A lone tryptophan sat among the arginines, acidic side chains and leucines of the site, a stretch of helices and loops on a Crp/Fnr family transcriptional regulator from Nitrobacteraceae.

Target sequence: MSAEVRNRLLRLLPHDELEHVLSLSEEVALAKRQVLHRYGVRMQHVYFVETGLVSVGAKVSSQKFIEVWLIGSEGLVGIPLALTTNARPMHRRTVLVAGAAYRLRVDRFQQALANLPTFRTVVHAYIASALVQTVQSGACNTSHQLQQRLGRWLLLARDALESDDIPLTHQVLAQLLGVRRAGVTDCLLQFRRAGLIEMMRGRLVVRDPVRLAQISCDCWRLIEREYERQILSLSAPNSEALGA

Starting minibinder, 63 residues: MTRDEALRQLRRMIRHGYDPGYMDRYLRLLEHSPDGSARARYVRYRARVMARQFDRRLRHHHH

A model of the two together, with the target as the first chain:
Amino acid sequence: MSAEVRNRLLRLLPHDELEHVLSLSEEVALAKRQVLHRYGVRMQHVYFVETGLVSVGAKVSSQKFIEVWLIGSEGLVGIPLALTTNARPMHRRTVLVAGAAYRLRVDRFQQALANLPTFRTVVHAYIASALVQTVQSGACNTSHQLQQRLGRWLLLARDALESDDIPLTHQVLAQLLGVRRAGVTDCLLQFRRAGLIEMMRGRLVVRDPVRLAQISCDCWRLIEREYERQILSLSAPNSEALGA
Amino acid sequence: MTRDEALRQLRRMIRHGYDPGYMDRYLRLLEHSPDGSARARYVRYRARVMARQFDRRLRHHHH
């Protein structure tokens, strides 16, 4: 057998489809601050994240991008390429946490979608879940307090990284949330005092995700449940009835 | 990690209160997935990852 694949979408594929997708791909390193897709430039590759974290940034002025979405091992970078060959993204994709990914050229990715039915289903389900995440994050950002938004973000990052250890600075978190650094620091200190996280040089550790979720808004749980509904099913004996 | 081991680890994490609602959903997924299915392989992998995280927290990350 090949090396153990860590990307959660790829792990859902039957063996023959997985081997096919891997034969069309190459494993690449994701370096911190690497730009995978630039604003307005045609995307040429899709990335299935193995480890690390990628941010999707929306342009809000000529020189400023705001984080709107995060991608780790649960997903893929480049979802517009499932819908069109000539995507020029409105959103920049940048590596926040170094790691690795399986990379496919656009034509190979679209070949796989056309020929591999489970791969197509899994990718389409991920796109559906990603739409929910982006919409819900937008609603959260306009309706909820910073403490709730930060809690949601930490829980999403924890899941995407598959780790309680979140190697991000207060400055990066402030940029992602579009707020001042001091506000993020104040919220994180409150979380620490309550025993919800530990703070270390250049990183955070989530200690009590249950209590962290309880003080957050429901947005994280809604996003998580929709991912599970789209991607994973509880109806093992009758998989064809999953949508009912 | 075998199916039985994954079930034991998920139940152990639930008993210790380590994100029990989250673990319970994976427990149910594994219980309702045919052995050898992609979903069963996925959940066994996830159970291993989460059990390692839980064990590291119990040991306070001593190397």
């Amino acid at each position: 057998m090949s090396a153990e694949v860590r990307n959660r979408l790829l792990r859902l594929l039957p063996h023959d489809e997985l081997e096919h997708v891997l034969s069309l791909s190459e494993e690449v390193a994701l370096a911190k601050r690497q730009v995978l897709h630039r604003y307005g430039v045609r995307m040429q590759h899709v990335y299935f994240v193995e480890t690390g974290l990628v941010s999707v940034g929306a342009k809000v002025s000529s020189q400023k991008f705001i984080e709107v979405w995060l991608i780790g091992s649960e997903g893929l970078v480049g979802i517009p390429l499932a819908l069109t060959t000539n995507a020029r993204p409105m959103h920049r994709r940048t590596v926040l946490v170094a790691g690795a990914a399986y990379r496919l050229r656009v034509d190979r990715f679209q070949q796989a979608l056309a020929n591999l039915p489970t791969f197509r289903t899994v990718v389409h389900a991920y796109i559906a879940s990603a739409l929910v995440q982006t919409v819900q994050s937008g609603a959260c950002n306009t309706s909820h307090q910073l403490q709730q938004r930060l809690g949601r973000w930490l829980l999403l990052a924890r899941d995407a990284l598959e780790s309680d250890d979140i190697p991000l600075t207060h400055q990066v978190l402030a940029q992602l949330l579009g707020v001042r650094r001091a506000g993020v620091t104040d919220c994180l200190l409150q979380f620490r005092r309550a025993g919800l996280i530990e703070m270390m040089r250049g990183r955070l550790v989530v200690r009590d995700p249950v209590r962290l979720a309880q003080i957050s808004c429901d947005c994280w749980r809604l996003i998580e449940r929709e991912y599970e509904r789209q991607i994973l099913s509880l109806s093992a004996p009758n998989s064809e009835a999953l949508g009912a | 990690m075998t199916r039985d081991e994954a079930l034991r680890q998920l139940r152990r994490m639930i008993r210790h209160g380590y994100d029990p609602g989250y673990m319970d959903r994976y427990l149910r997924l594994l219980e309702h997935s045919p052995d050898g299915s992609a979903r069963a392989r996925y959940v066994r992998y996830r159970a291993r990852v989460m059990a390692r995280q839980f064990d590291r927290r119990l040991r306070h990350h001593h190397h």

Each variant carried one swap in the binder and was ranked against the running best, initially the starting design. All structures and outcomes were predicted by a model, and none was checked by experiment.

## Variant 1: position 21

Gly21→Glu, in the binder's second helix, was predicted to be neutral. Neither residue made steady contact with the target. Elsewhere, binder Arg48 lost its salt bridge to target Glu4 at no apparent cost. The swap was not kept.

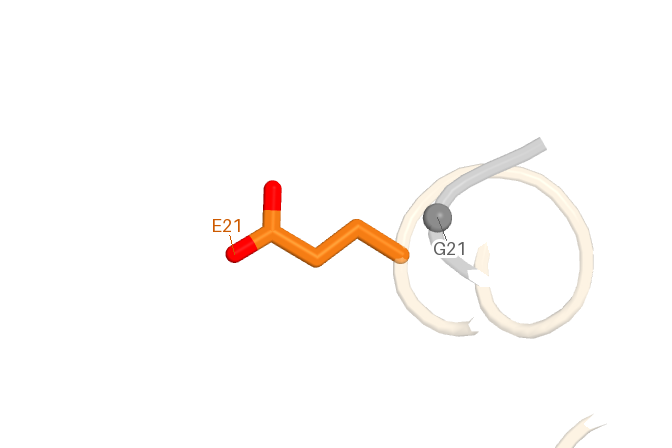
Gly21→Glu, with the old residue gray and the new orange; target residues, blue in close-ups, are too distant to appear here. These views use one predicted model apiece and draw its polar contacts as dashes; some don't hold up in repeat predictions, and the text doesn't count them.

## Variant 2: position 53

Gln53→Lys, in the third helix, gave a poorer predicted binder and was dropped. Glutamine had hydrogen-bonded to the backbone of target Glu162 and rested against Ser163, whereas the lysine variant could not be placed reliably. A neutral amide may fit this loop better than a longer, charged side chain.

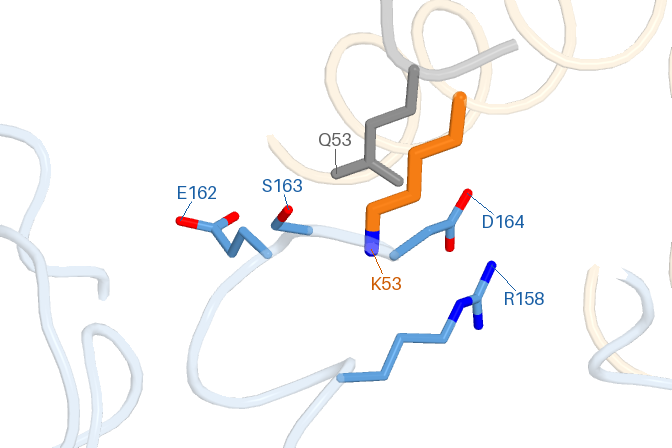
Gln53→Lys beside target Arg158, Glu162, Ser163 and Asp164.

## Variant 3: position 46

The third-helix swap Arg46→Tyr was predicted to be deleterious. Arginine had formed salt bridges with target Asp159 and Glu162, despite lying against the like-charged Arg8. With tyrosine, no dependable binding geometry emerged, plausibly because those acids lost their partner. Arginine stayed.

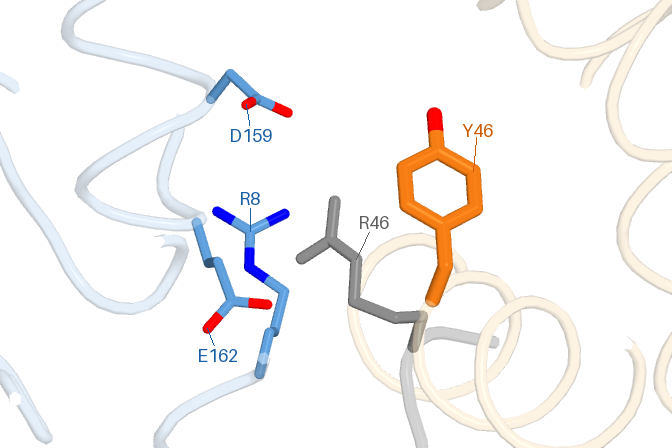
Arg46→Tyr with target Arg8, Asp159 and Glu162.

## Variant 4: position 45

Tyr45→Phe, also in the third helix, made a poorer predicted binder and was set aside. Tyrosine had lain against target Arg6 and Arg11, and without its hydroxyl the binder's placement became uncertain. Phenylalanine retains the ring, so those packing contacts alone did not explain the loss.

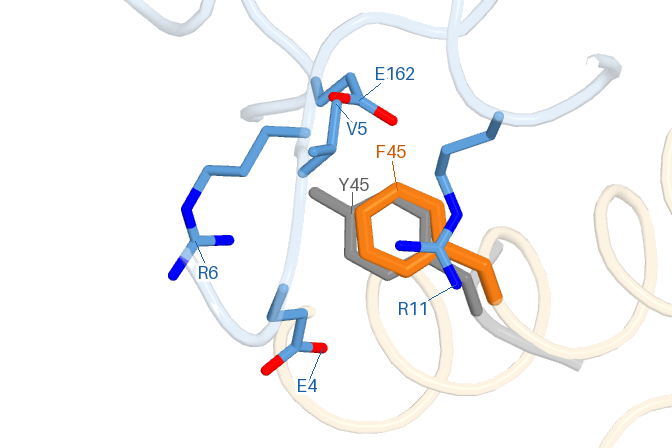
Tyr45→Phe near target Glu4, Arg6, Arg11 and Glu162.

## Variant 5: position 22

In the second helix, Tyr22→Asp was predicted to be tolerated. Tyrosine had hydrogen-bonded to target Asp159 and touched Glu224; aspartate instead sat near the like charge of target Glu228. Binder Asp19, Arg25 and Arg57 also lost contacts, while binder Tyr45 gained a hydrogen bond to target Glu162. That bond may have compensated, or Tyr22 may have contributed little. The running best stood.

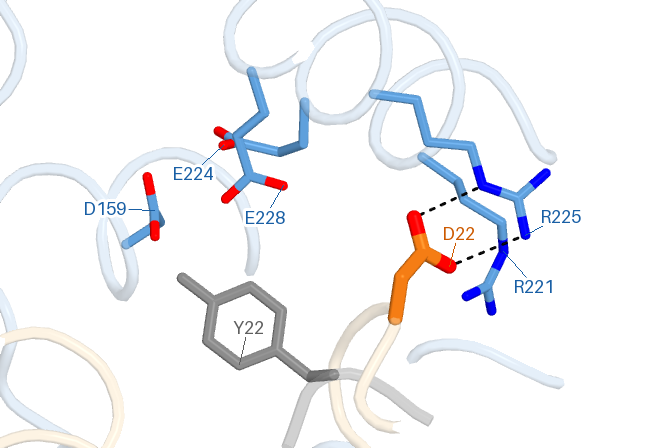
Tyr22→Asp among target Asp159, Glu224 and Glu228.

## Variant 6: position 42

Tyr42→Ile, in the third helix, was predicted to be damaging and was not retained. The ring had nestled against target Arg8, Leu12 and Leu232, but the variant found no convincing arrangement. Isoleucine is hydrophobic, yet perhaps too short and branched to span these residues.

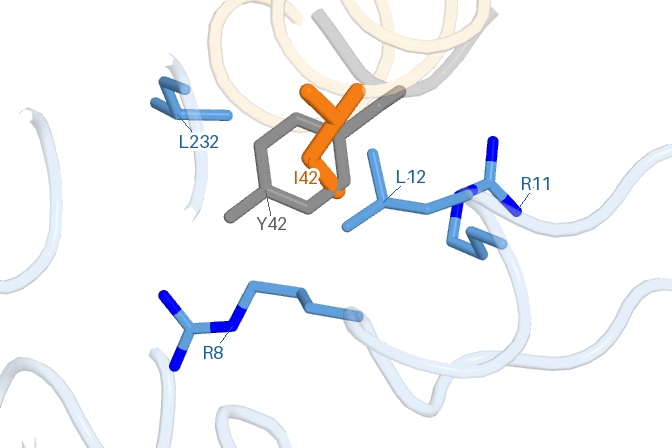
Tyr42→Ile with target Arg8, Arg11, Leu12 and Leu232.

## Variant 7: position 32

His32→Asn, in the second helix, left predicted binding about the same. Neither side chain engaged the target consistently, which probably explained the indifference. Histidine remained.

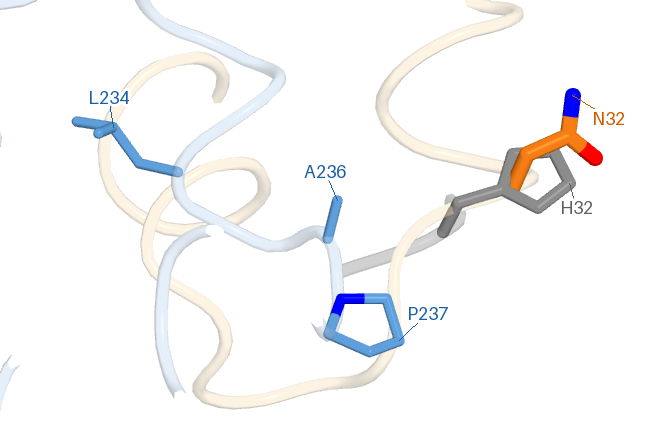
His32→Asn near target Leu234, Ala236 and Pro237.

## Variant 8: position 18

With Tyr18→Phe, in a binder loop, the design was a poorer predicted binder. Tyrosine had hydrogen-bonded to target Asp164, which a phenylalanine side chain cannot do. The modelled complex became unreliable, suggesting that the hydroxyl helped locate the loop. The swap was discarded.

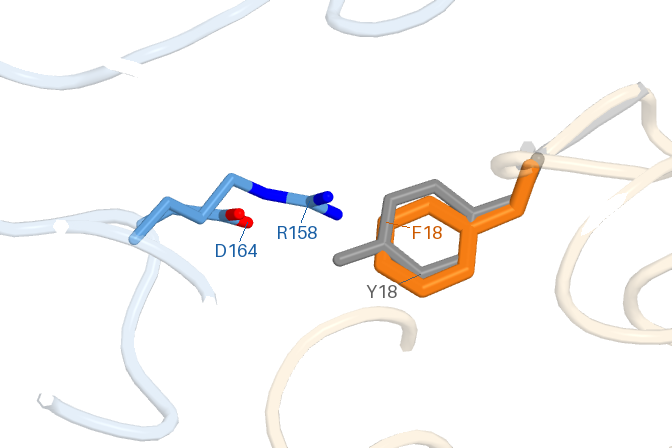
Tyr18→Phe, laid onto the earlier design's pose, beside target Arg158 and Asp164.

## Variant 9: position 42

Tyr42→Asp was predicted to be deleterious and was dropped. Ring packing against target Arg8, Leu12 and Leu232 gave way to an ill-defined complex. A short carboxylate presumably made a poor neighbour for the leucines, even with an arginine nearby.

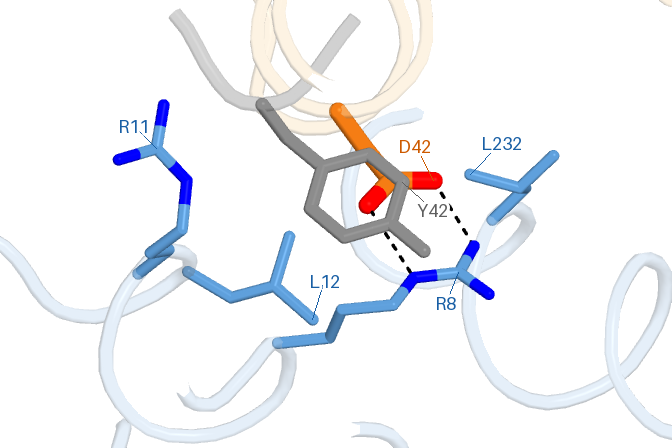
Tyr42→Asp among target Arg8, Arg11, Leu12 and Leu232.

## Variant 10: position 42

Tyr42→Gly yielded a poorer predicted binder. No side chain remained to cover target Arg8, Leu12 and Leu232, and the binder's position was unresolved. Glycine can also loosen a helix, but the missing ring was the likelier cause shared with isoleucine and aspartate. The starting design remained the running best.

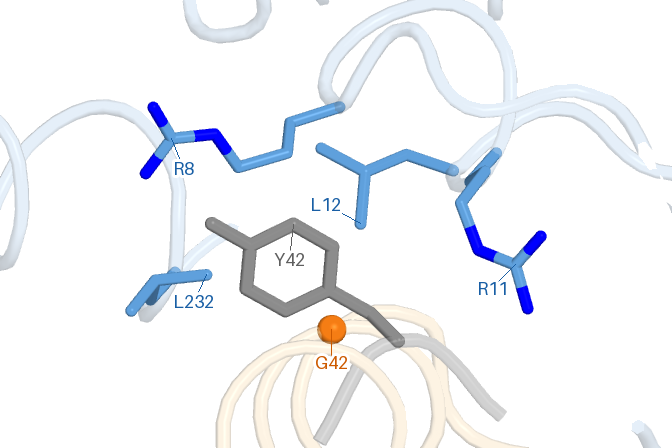
Tyr42→Gly beside target Arg8, Arg11, Leu12 and Leu232.

## Variant 11: position 22

Tyr22→Arg produced a far better predicted binder and became the running best. Where tyrosine had offered a hydrogen bond to target Asp159, arginine formed salt bridges with both Asp159 and Glu224, still lying against the latter. Its reach and positive charge appeared to exploit this acidic patch as neither tyrosine nor aspartate could.

The binder also shifted. Its Arg39 gained a hydrogen bond to the backbone of target Ser233, and its Tyr42 gained one to target Glu228 along with packing against Ile231. Binder Asp19 let go of target Arg158 and Val210. Some of the benefit may have come from this repositioning.

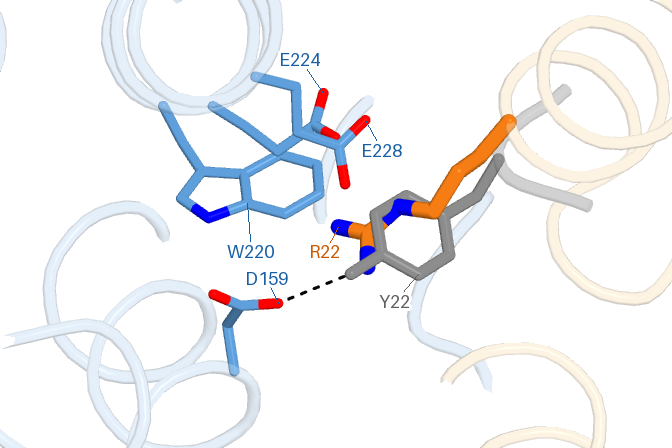
Tyr22→Arg with target Asp159, Trp220, Glu224 and Glu228.

## Variant 12: position 39

Arg39→Trp, in the third helix, was predicted to be severely damaging and was rejected. Arginine had hydrogen-bonded to the backbone of target Leu232 and Ser233 and leaned on Leu234; tryptophan only rested against Leu232. Binder Tyr42 also lost its bond to target Glu228. New contacts from binder Leu29 and Gln53 apparently could not make up the difference, suggesting that this stretch of target backbone favored a flexible hydrogen-bond donor over bulk.

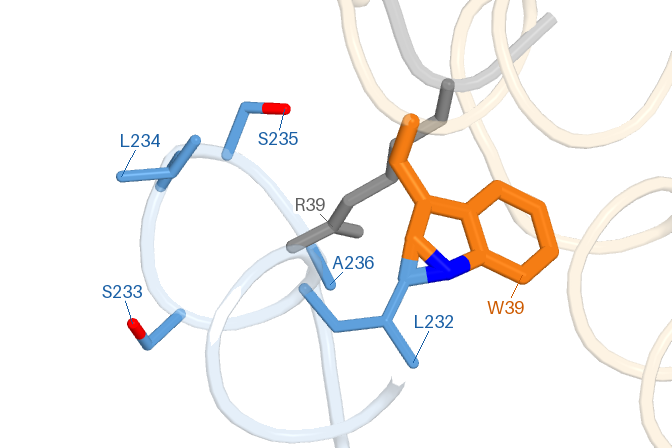
Arg39→Trp along target Leu232, Ser233 and Leu234.

## Variant 13: position 21

Gly21→Glu, now next to binder Arg22, was predicted to be neutral. Unlike glycine, glutamate reached the target, forming a salt bridge with Arg225, while binder Arg22 came near the like charge of target Arg158. These effects may have cancelled, or the bridge may have been worth little. Glycine stayed.

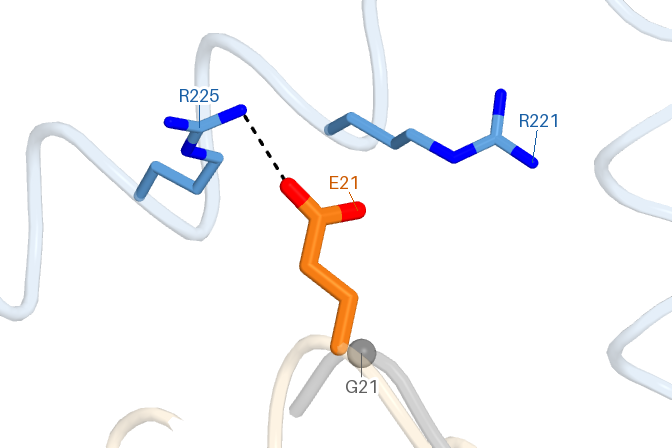
Gly21→Glu near target Arg221 and Arg225.

## Variant 14: position 18

The loop swap Tyr18→Arg gave a far poorer predicted binder and was not kept. In the running best, tyrosine hydrogen-bonded to target Arg158; with arginine, the binder had no trustworthy placement. Charge repulsion was possible, and together with the phenylalanine result this suggested a need for the hydroxyl-bearing ring.

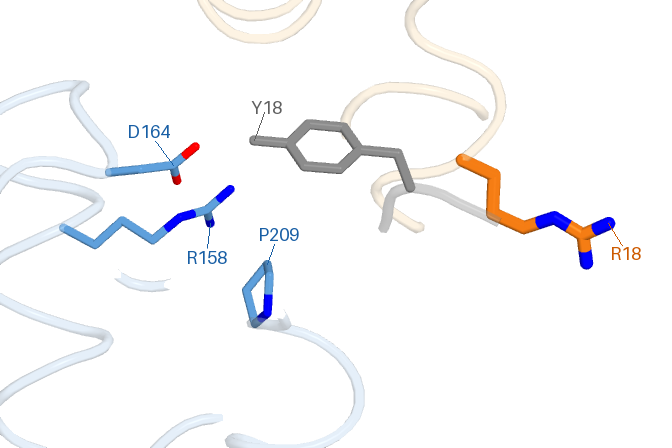
Tyr18→Arg with target Arg158, Asp164 and Pro209.

## Variant 15: position 57

Arg57→Tyr, late in the third helix, was predicted to be beneficial and joined Arg22 in the running best. Arginine had hydrogen-bonded to the backbone of target Arg207, whereas tyrosine lay across Asp208, Pro209 and Val210. The proline and valine probably offered a good nonpolar seat for a ring.

Binder Tyr18 gained packing against target Val210, as did binder Tyr45 against target Arg8 and Glu162. The gains seemingly outweighed the loss of binder Ala38's contact with target Leu12, binder Arg46's bridge to target Asp159, and binder Gln53's bond to the backbone of target Glu162.

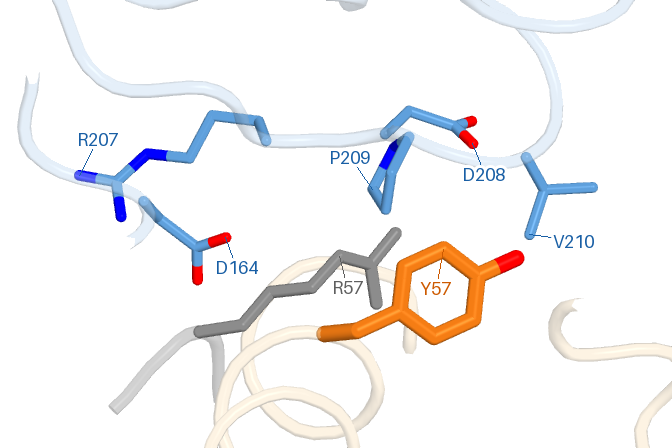
Arg57→Tyr beside target Arg207, Asp208, Pro209 and Val210.

## Variant 16: position 42

Tyr42→Arg was predicted to be strongly deleterious and was dropped. Tyrosine by then touched target Arg8, Leu12, Ile231 and Leu232 and hydrogen-bonded to Glu228. The arginine variant settled into no clear binding mode. As with the smaller replacements, losing an aromatic ring from this largely nonpolar patch seemed the likeliest cause.

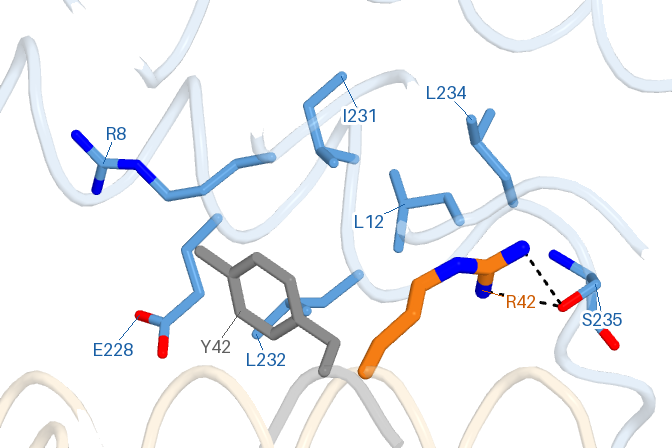
Tyr42→Arg among target Arg8, Leu12, Glu228, Ile231 and Leu232.

## Variant 17: position 46

Arg46→Glu made a far poorer predicted binder. Glutamate gained a salt bridge with target Arg8, but turned the bridge to target Glu162 into a like-charge encounter. Binder Arg39 also lost contacts along target Leu232 to Leu234, and binder Arg22 came near target Arg8. Taken with the tyrosine result, this suggested that pairing with Glu162 mattered more than relieving repulsion from Arg8. Arginine was retained.

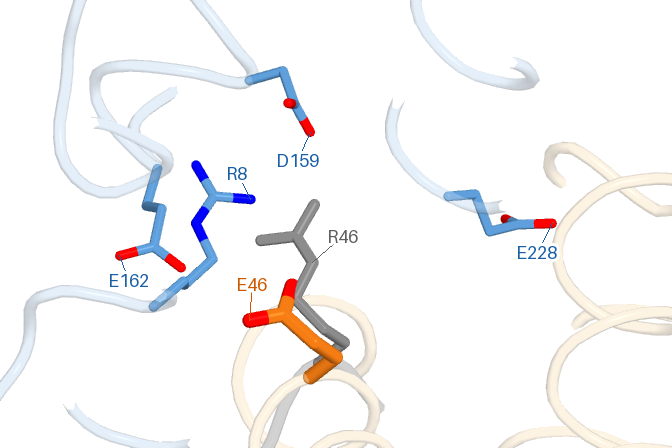
Arg46→Glu with target Arg8, Asp159, Glu162 and Glu228.

## What the predictions favored

The best design overall carried Tyr22→Arg and Arg57→Tyr and was a far better predicted binder than the start.

Final sequence: MTRDEALRQLRRMIRHGYDPGRMDRYLRLLEHSPDGSARARYVRYRARVMARQFDRYLRHHHH

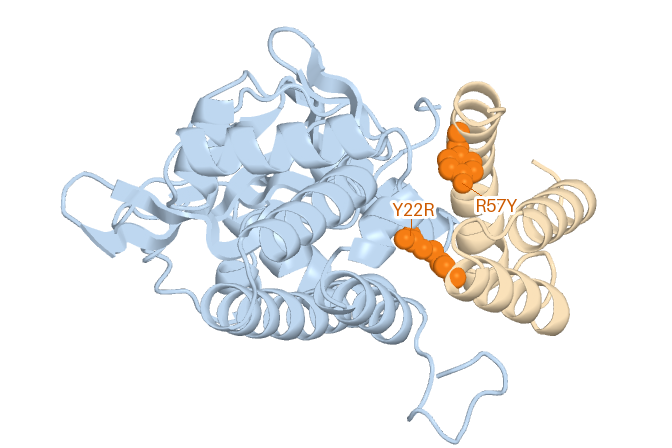
The final complex, with the target pale blue, the binder pale orange, and the side chains from Tyr22→Arg and Arg57→Tyr as orange spheres.

The predictions favored arginine at three binder positions: 22, between target Asp159 and Glu224; 46, against target Glu162; and 39, donating hydrogen bonds to the backbone of target Leu232 and Ser233. They favored tyrosine at binder position 42, over target Leu12, Ile231 and Leu232, and at 57, on target Pro209 and Val210. Binder Tyr18, Tyr45 and Gln53 supplied polar groups, which in the final model hydrogen-bonded to target Arg158, Glu162 and Asp164, respectively.

The swaps at binder positions 21 and 32 made little predicted difference. The models disfavored removing the ring at 42 or the hydroxyls at 18 and 45, replacing the arginines at 39 and 46, and adding positive charge at 18 or 53.